Scientist: The target is an Ivy family c-type lysozyme inhibitor from an unclassified Bradyrhizobium, possibly just one domain of it.

Target: MQWQFRLGLVVMYVACSPAIAAEPYLSNMIKKPAYAQTLKSLLDHAGNLPSWTQEVLKPKGARVESTAIHAAINGTVYDVFFSCEPHNCNAAALVVMFAPNGTQAWGALLKEGTISYLGTPSDAQQAVLKKELGPKL

Starting minibinder, 69 residues: MEKNGVTVTPDPPRHARHGDTGTRVLNFYFTVIRDGKETREFLELEYPPDTSPAVVEQKVQEFVEELVK

A model of the two together, with the target as the first chain:
């Protein structure tokens, strides 16, 4: 058991870690005015957001962030970004999805075991957002 | 891993970073089954760029061993 588990972890770490630098972080994208304004609008129109989510609006905010993934829905490719509260990523997370060129945004918030959606995403968009919030949600 | 009647199953880790410092992290998620009840556990590992795979493996193993106590 221990040897099999150890081998699997080492392989995962090596395969994932050194090759990911090509995709941008959300903090890079919000240097573009359209993305920054669209993201701010999304969060401003959502009620009852936890205070840590304000760090997502700052290029050097105190939050954890992953690089972009890309999701195709009906022929349109969306950029999807995971963020979470430091040291609490399994329980306090926010995923943001952008339309091309940052013209519109949607989101999903994980808070205290509950998922809520921002910006009225479609069913297909919700499925992508939920998947990116975390495993087995 | 299964020990003491506890089963721990890892998911693939998420690669991330702290936005304020740029410190890279690996976010590990685990499903733990104890006495027929399922819970989820989480481990954030900060690692400098030169951290060896063996150091990461050791820290994860220590965490998992704590979970099965």
């Amino acid at each position: 058991m221990q040897w099999q588990f150890r081998l699997g972890l080492v392989v995962m770490y090596v395969a994932c870690s050194p090759a990911i630098a090509a995709e941008p972080y959300l903090s890079n994208m919000i240097k573009k005015p359209a993305y920054a304004q669209t993201l701010k609008s999304l969060l401003d129109h959502a009620g009852n957001l936890p205070s840590w989510t304000q760090e997502v609006l700052k290029p050097k905010g105190a939050r954890v962030e992953s690089t972009a993934i890309h999701a195709a829905i009906n022929g349109t490719v969306y950029d999807v970004f995971f963020s979470c509260e430091p040291h609490n990523c399994n329980a306090a997370a926010l995923v943001v999805m952008f339309a091309p060129n940052g013209t519109q945004a949607w989101g999903a918030l994980l808070k205290e075991g509950t998922i809520s959606y921002l910006g009225t995403p479609s069913d297909a968009q919700q499925a992508v957002l939920k998947k990116e919030l975390g495993p087995k949600l | 891993m299964e020990k003491n009647g506890v089963t721990v199953t890892p998911d693939p880790p998420r690669h991330a970073r702290h936005g304020d410092t740029g410190t890279r992290v690996l976010n590990f998620y685990f499903t733990v089954i104890r006495d027929g009840k399922e819970t989820r556990e989480f481990l954030e590992l900060e690692y400098p760029p030169d951290t060896s795979p063996a150091v990461v493996e050791q820290k994860v193993q220590e965490f998992v061993e704590e979970l099965v106590k």

Where is the site?

Colleague: It spans the target's Pro59 to Ser66 loop, Phe82 and the stretch through Asn90, Glu132 to Lys136, and a patch around Tyr25. All structures and outcomes here come from prediction, not from laboratory measurement.

Scientist: What happens if we change the binder's aspartate 20 to glutamate?

Colleague: Predicted affinity falls sharply. Asp20 makes a backbone hydrogen bond with target Gly61 and rests against Ala62. Glu20 keeps neither contact, and the binder docks differently. The charge is unchanged, so this loop probably needs the shorter side chain.

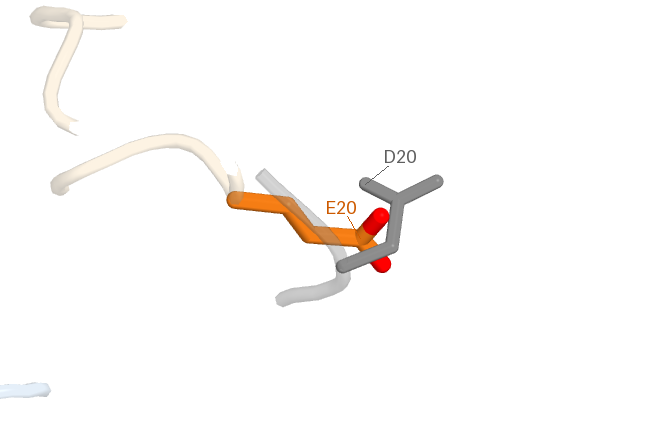
Aspartate 20 to glutamate, with the old binder overlaid on the new pose, the old side chain gray and the new orange; target residues, blue in close-ups, are too distant to appear. Here and below, any dashes link polar atoms that lie close in one sampled model; the discussion ignores those that don't recur across predictions.

Scientist: And phenylalanine 42 to tyrosine?

Colleague: Computed binding holds level. Phe42 lies against target Cys89 and Asn90, while Tyr42 keeps only Asn90. The added hydroxyl brings no evident benefit.

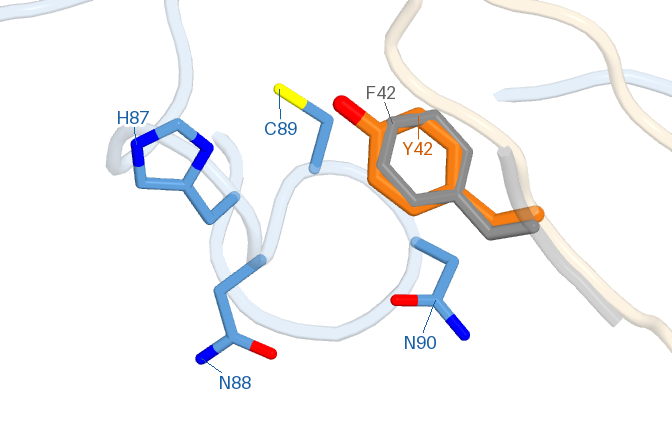
Phenylalanine 42 to tyrosine, with target His87, Asn88, Cys89 and Asn90.

Scientist: What about arginine 17 to glutamine?

Colleague: The mutant ranks about the same. Arg17 touches target Tyr25, hydrogen-bonds to Ser27, and holds Glu65 through both a salt bridge and a backbone bond. In a shifted pose, Gln17 loses Ser27 and trades the salt bridge for a hydrogen bond, keeping the rest. The charge seems dispensable.

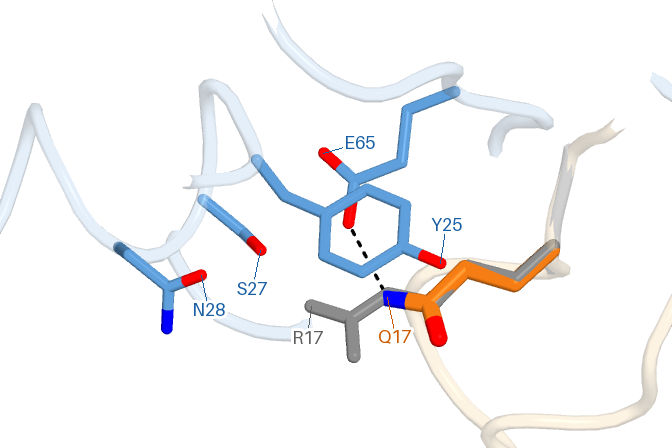
Arginine 17 to glutamine, with target Tyr25, Ser27, Asn28 and Glu65.

Scientist: Asparagine 27 to leucine?

Colleague: Predicted affinity rises. Asn27 touches only target Cys89, whereas Leu27 also reaches Phe82. A hydrocarbon side chain probably suits this nonpolar patch better than an amide does. This mutant becomes the current lead, and its leucine is carried forward.

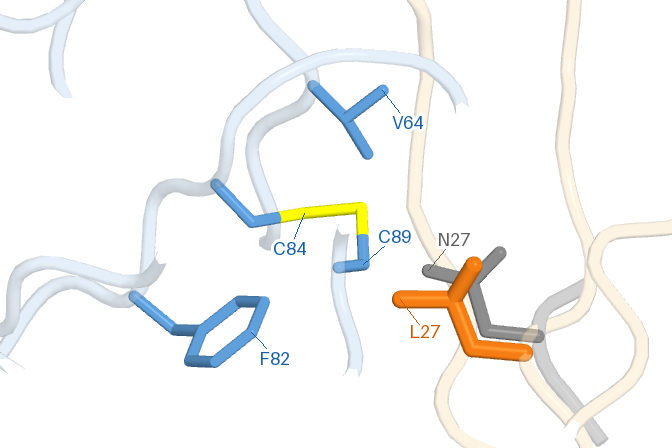
Asparagine 27 to leucine, with target Val64, Phe82, Cys84 and Cys89.

Scientist: How does proline 53 to isoleucine compare with that lead?

Colleague: Computed binding is essentially unchanged. Pro53, in the binder's helix, grazes target Val10 and Val14, and Ile53 makes no lasting contact as the binder resettles. That glancing touch appears to matter little.

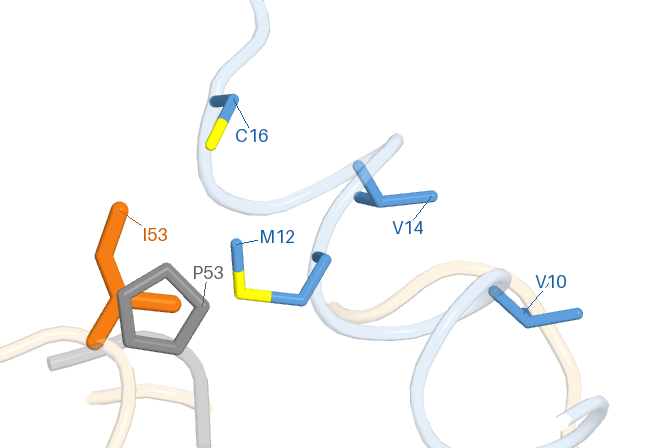
Proline 53 to isoleucine, with target Val10, Met12, Val14 and Cys16.

Scientist: Suppose leucine 27 goes to lysine.

Colleague: That is predicted to destabilize the complex severely. Lys27 gives up the leucine's contacts with target Phe82 and Cys89, the binder moves, and its Arg14 loses Phe82 and a hydrogen bond to Glu132. Burying a charge against this nonpolar patch is probably too costly.

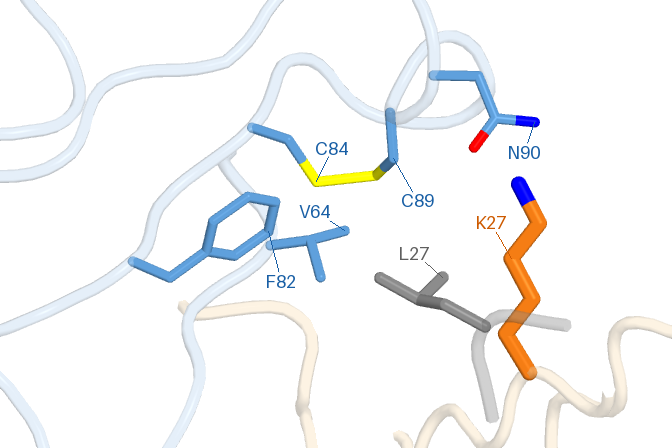
Leucine 27 to lysine, with target Val64, Phe82, Cys84, Cys89 and Asn90.

Scientist: Glutamine 58 to valine?

Colleague: It ranks level with the current lead. Neither side chain at this helix position holds on to the target. Contacts appear elsewhere with the target's N-terminal segment, without any predicted benefit.

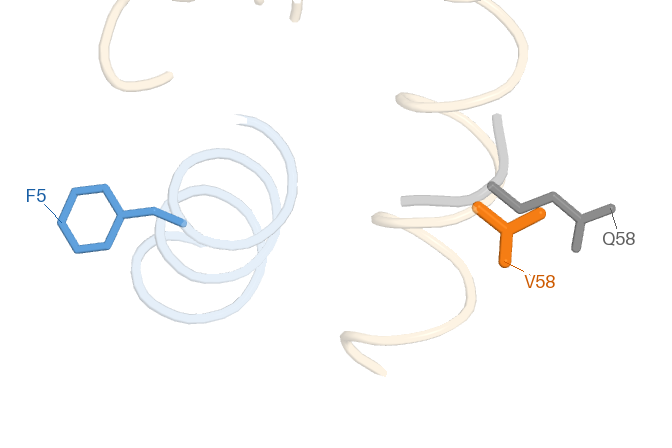
Glutamine 58 to valine, with target Phe5.

Scientist: What does alanine 16 to isoleucine do?

Colleague: Computed binding goes down steeply. Ala16 only brushes target Val64, Glu65 and Ser66. Ile16 presses against them and Phe82, but binder His15 loses its backbone hydrogen bond to Ser66. Despite the added contact, the branched side chain may wedge the binder's strand away from the target.

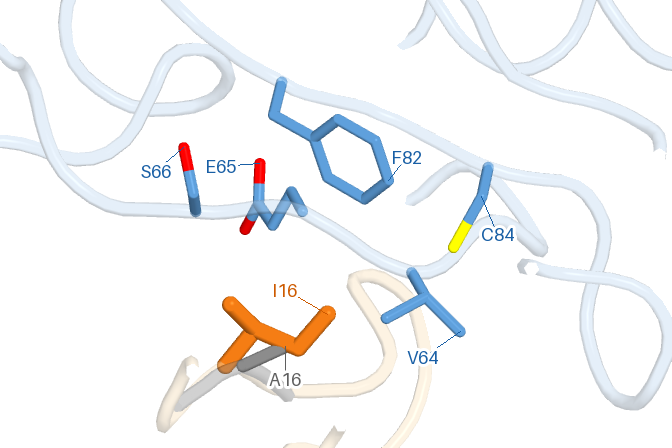
Alanine 16 to isoleucine, with target Val64, Glu65, Ser66, Phe82 and Cys84.

Scientist: And glutamate 44 to arginine?

Colleague: The mutant underperforms in silico by a wide margin. Glu44 sits against target His87 and hydrogen-bonds to its backbone. Arg44 still bonds to His87, but the backbone link goes and the pose changes. A carboxylate can accept hydrogen bonds from backbone amides and arginine cannot, which may explain the drop.

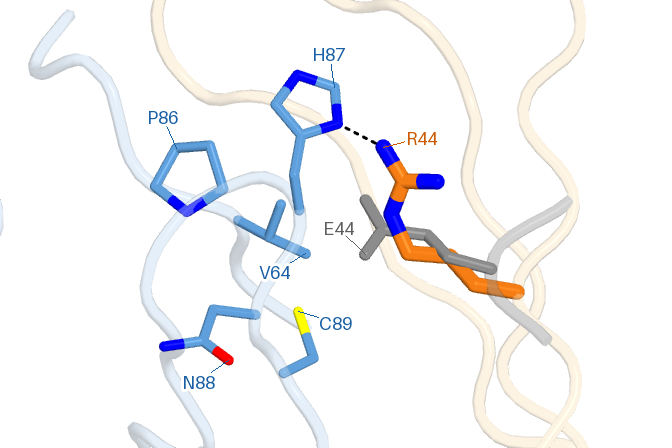
Glutamate 44 to arginine, with target Val64, Pro86, His87, Asn88 and Cys89.

Scientist: Glutamate 46 to aspartate?

Colleague: Predicted affinity stays about where it is. Glu46 just skims target His87 and Asp46 falls short of it, so that contact looks expendable.

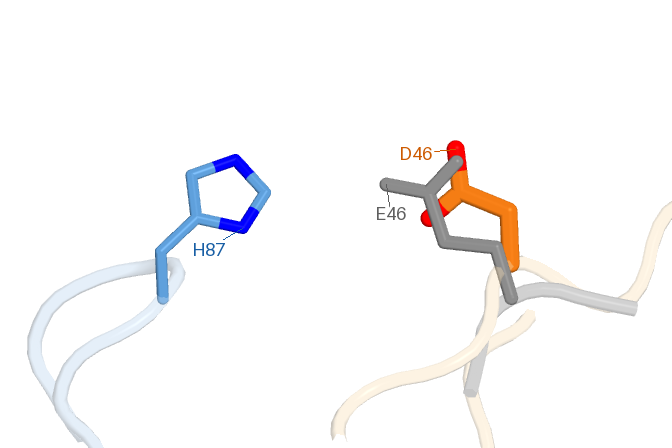
Glutamate 46 to aspartate, with target His87.

Scientist: What about glycine 19 to alanine?

Colleague: Computed binding goes up. Ala19 keeps the glycine's backbone hydrogen bond with target Arg63 and also nestles against Arg63 and Glu65. The methyl probably fills a small gap and may stiffen the binder's loop. The current lead now carries Ala19 along with Leu27.

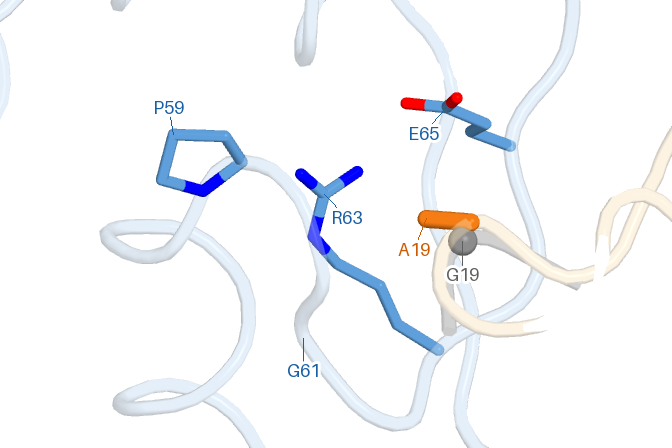
Glycine 19 to alanine, with target Pro59, Gly61, Arg63 and Glu65.

Scientist: Threonine 31 to serine, on that background?

Colleague: The ranking hardly moves. Thr31 hydrogen-bonds to target Lys136, which Ser31 merely grazes, so the bond seems to contribute little.

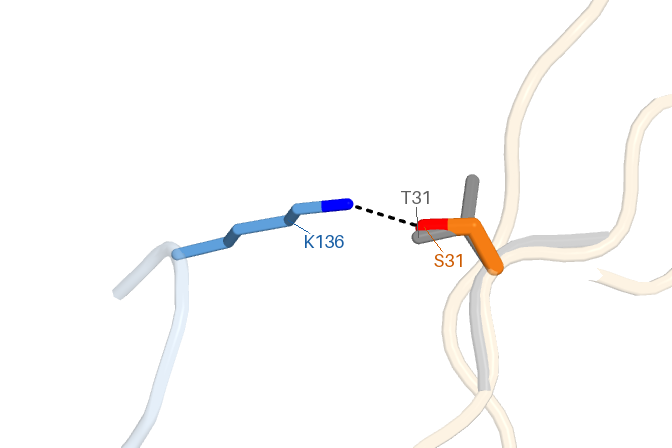
Threonine 31 to serine, with the old binder overlaid on the new pose, beside target Lys136.

Scientist: Arginine 14 to tyrosine?

Colleague: Predicted affinity falls. Arg14 lies against target Ser66 and Phe82 and grips Glu132 through a salt bridge and a hydrogen bond to its backbone. Tyr14 trades all that for contact with Lys136. Arginine's reach and positive tip probably let it serve both the nonpolar surface and the acid.

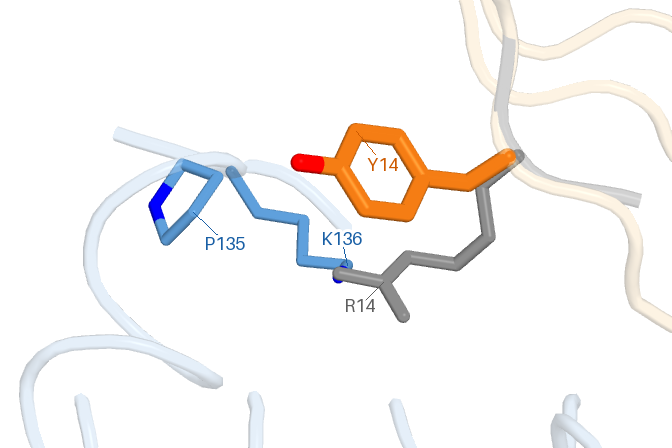
Arginine 14 to tyrosine, with the old binder overlaid on the new pose, beside target Pro135 and Lys136.

Scientist: And arginine 40 to glutamine?

Colleague: It performs much like the current lead in silico. Arg40 hydrogen-bonds to the backbone of target Pro135 and Lys136, while Gln40 simply leans on Lys136. Removing a positive charge beside that lysine may offset the lost bonds.

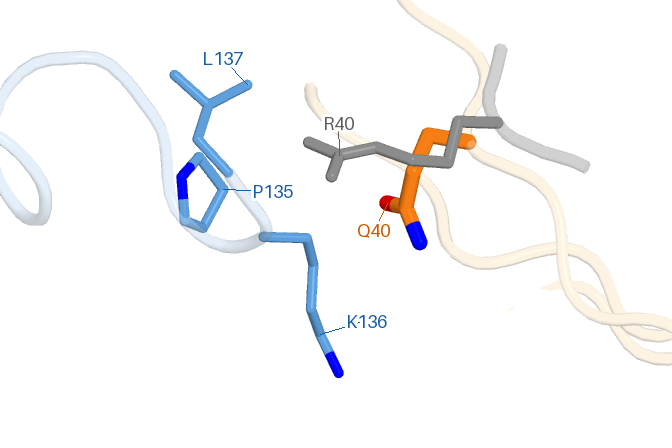
Arginine 40 to glutamine, with target Pro135, Lys136 and Leu137.

Scientist: How about glutamate 46 to leucine?

Colleague: This mutant ranks lower. The faint contact with target His87 disappears, the binder shifts, and its Leu27 loses Phe82. Aspartate also lacks the His87 contact without penalty, so that loss is no explanation. An acidic or polar residue here may help maintain the pose.

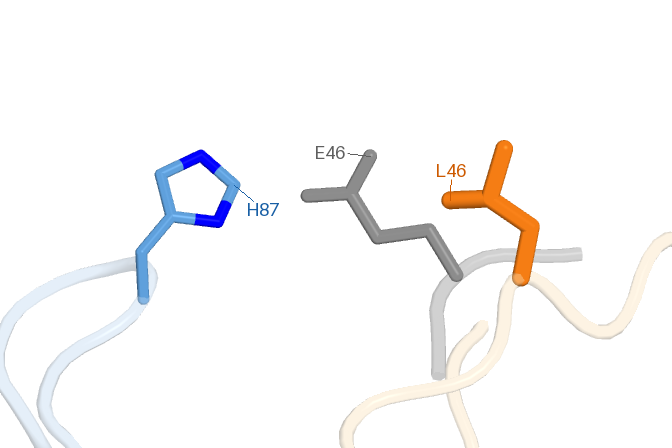
Glutamate 46 to leucine, with target His87.

Scientist: Arginine 17 to lysine?

Colleague: Computed binding shows no real change. Lys17 keeps the contact with target Tyr25 and both links to Glu65, dropping only the bond to Ser27. As with glutamine, a long polar side chain seems sufficient.

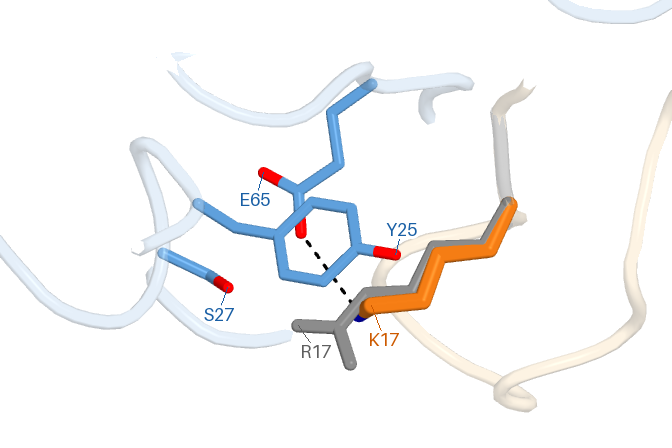
Arginine 17 to lysine, with target Tyr25, Ser27 and Glu65.

Scientist: What does histidine 18 to phenylalanine give?

Colleague: It is predicted to destabilize the complex. His18 rests on target Val64 and Pro86, and Phe18 adds His87. However, binder Val25 loses target Val64, and binder Glu44 loses its bond to the backbone of target Asn88. The larger, nonpolar ring may disturb its neighbors.

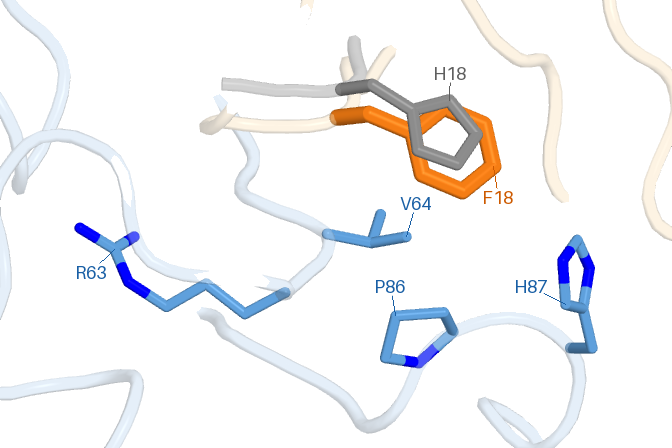
Histidine 18 to phenylalanine, with the old binder overlaid on the new pose, beside target Arg63, Val64, Pro86 and His87.

Scientist: Glutamate 44 to aspartate?

Colleague: Predicted affinity is about the same. In the current lead, Glu44 hydrogen-bonds to the backbone of target His87, Asn88 and Cys89. Asp44 bonds only to His87, backbone included, in an adjusted pose. Set beside the arginine result, this suggests that the acid matters more than its reach.

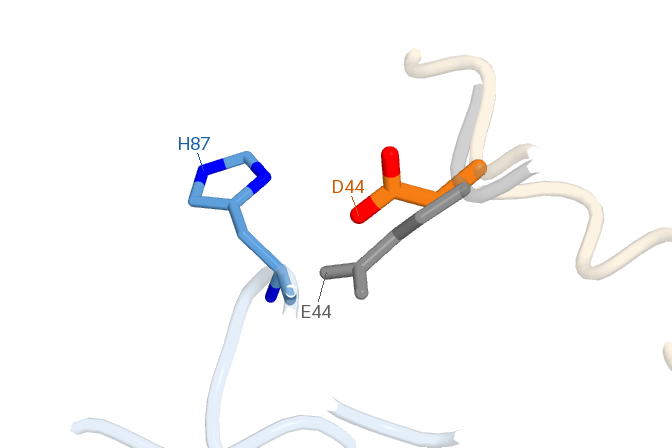
Glutamate 44 to aspartate, with the old binder overlaid on the new pose, beside target His87.

Scientist: And phenylalanine 28 to glutamine?

Colleague: The mutant outperforms the current lead in silico, and the substitution is kept. Neither residue makes a persistent contact with the target. Binder Ala16 settles against target Ser66, while hydrogen bonds from binder His15, Thr31 and Arg40 disappear. The contacts don't explain the gain.

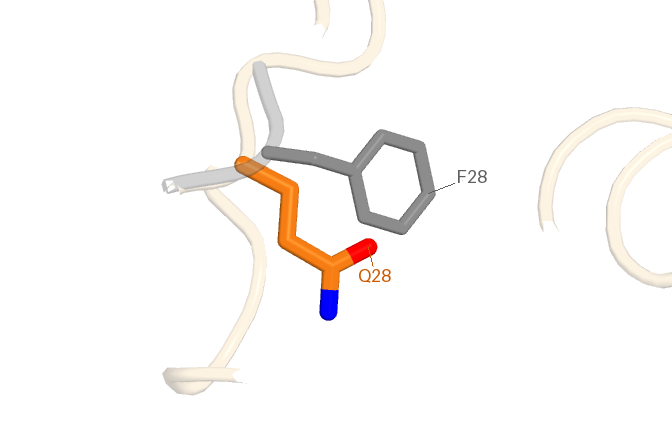
Phenylalanine 28 to glutamine, with no target residue near enough to be drawn.

Scientist: Which design comes out best overall?

Colleague: That one, combining Ala19, Leu27 and Gln28. It ranks far higher than the start, and its interface is predicted with confidence.

Its sequence: MEKNGVTVTPDPPRHARHADTGTRVLLQYFTVIRDGKETREFLELEYPPDTSPAVVEQKVQEFVEELVK

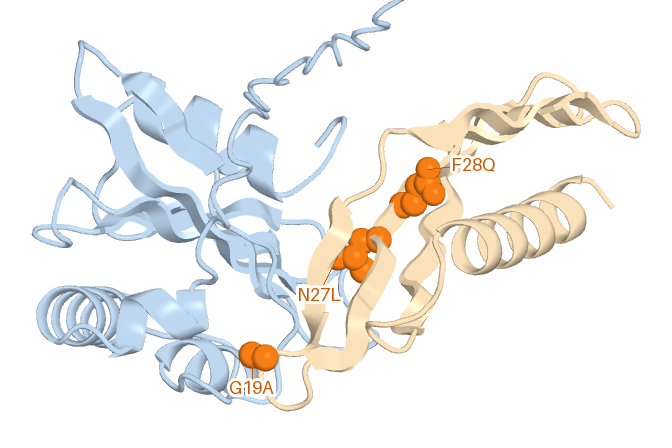
The whole final complex, with the target pale blue, the binder pale orange, and side chains that differ from the start as orange spheres.

Scientist: So what does this target want from a binder?

Colleague: The predictions favor backbone pairing of binder positions 17, 19 and 20 with target Glu65, Arg63 and Gly61. Along that stretch, they favor alanine at 16 and 19, a long polar residue at 17, histidine at 18 and aspartate at 20. Binder Leu27 covers target Phe82 and Cys89, binder Arg14 bridges Phe82 and Glu132, and an acid at 44 engages the target's His87 loop. The binder's aromatic Tyr29 and Phe42 lie against target Asn90. Away from the target, glutamine is favored over phenylalanine at 28, and an acid over leucine at the peripheral position 46.

The predictions argue against positive charge at 27 or 44, extra bulk at 16 or 18, a longer acid at 20, and tyrosine at 14. In these models, a side chain that touches more of the target can still fit worse.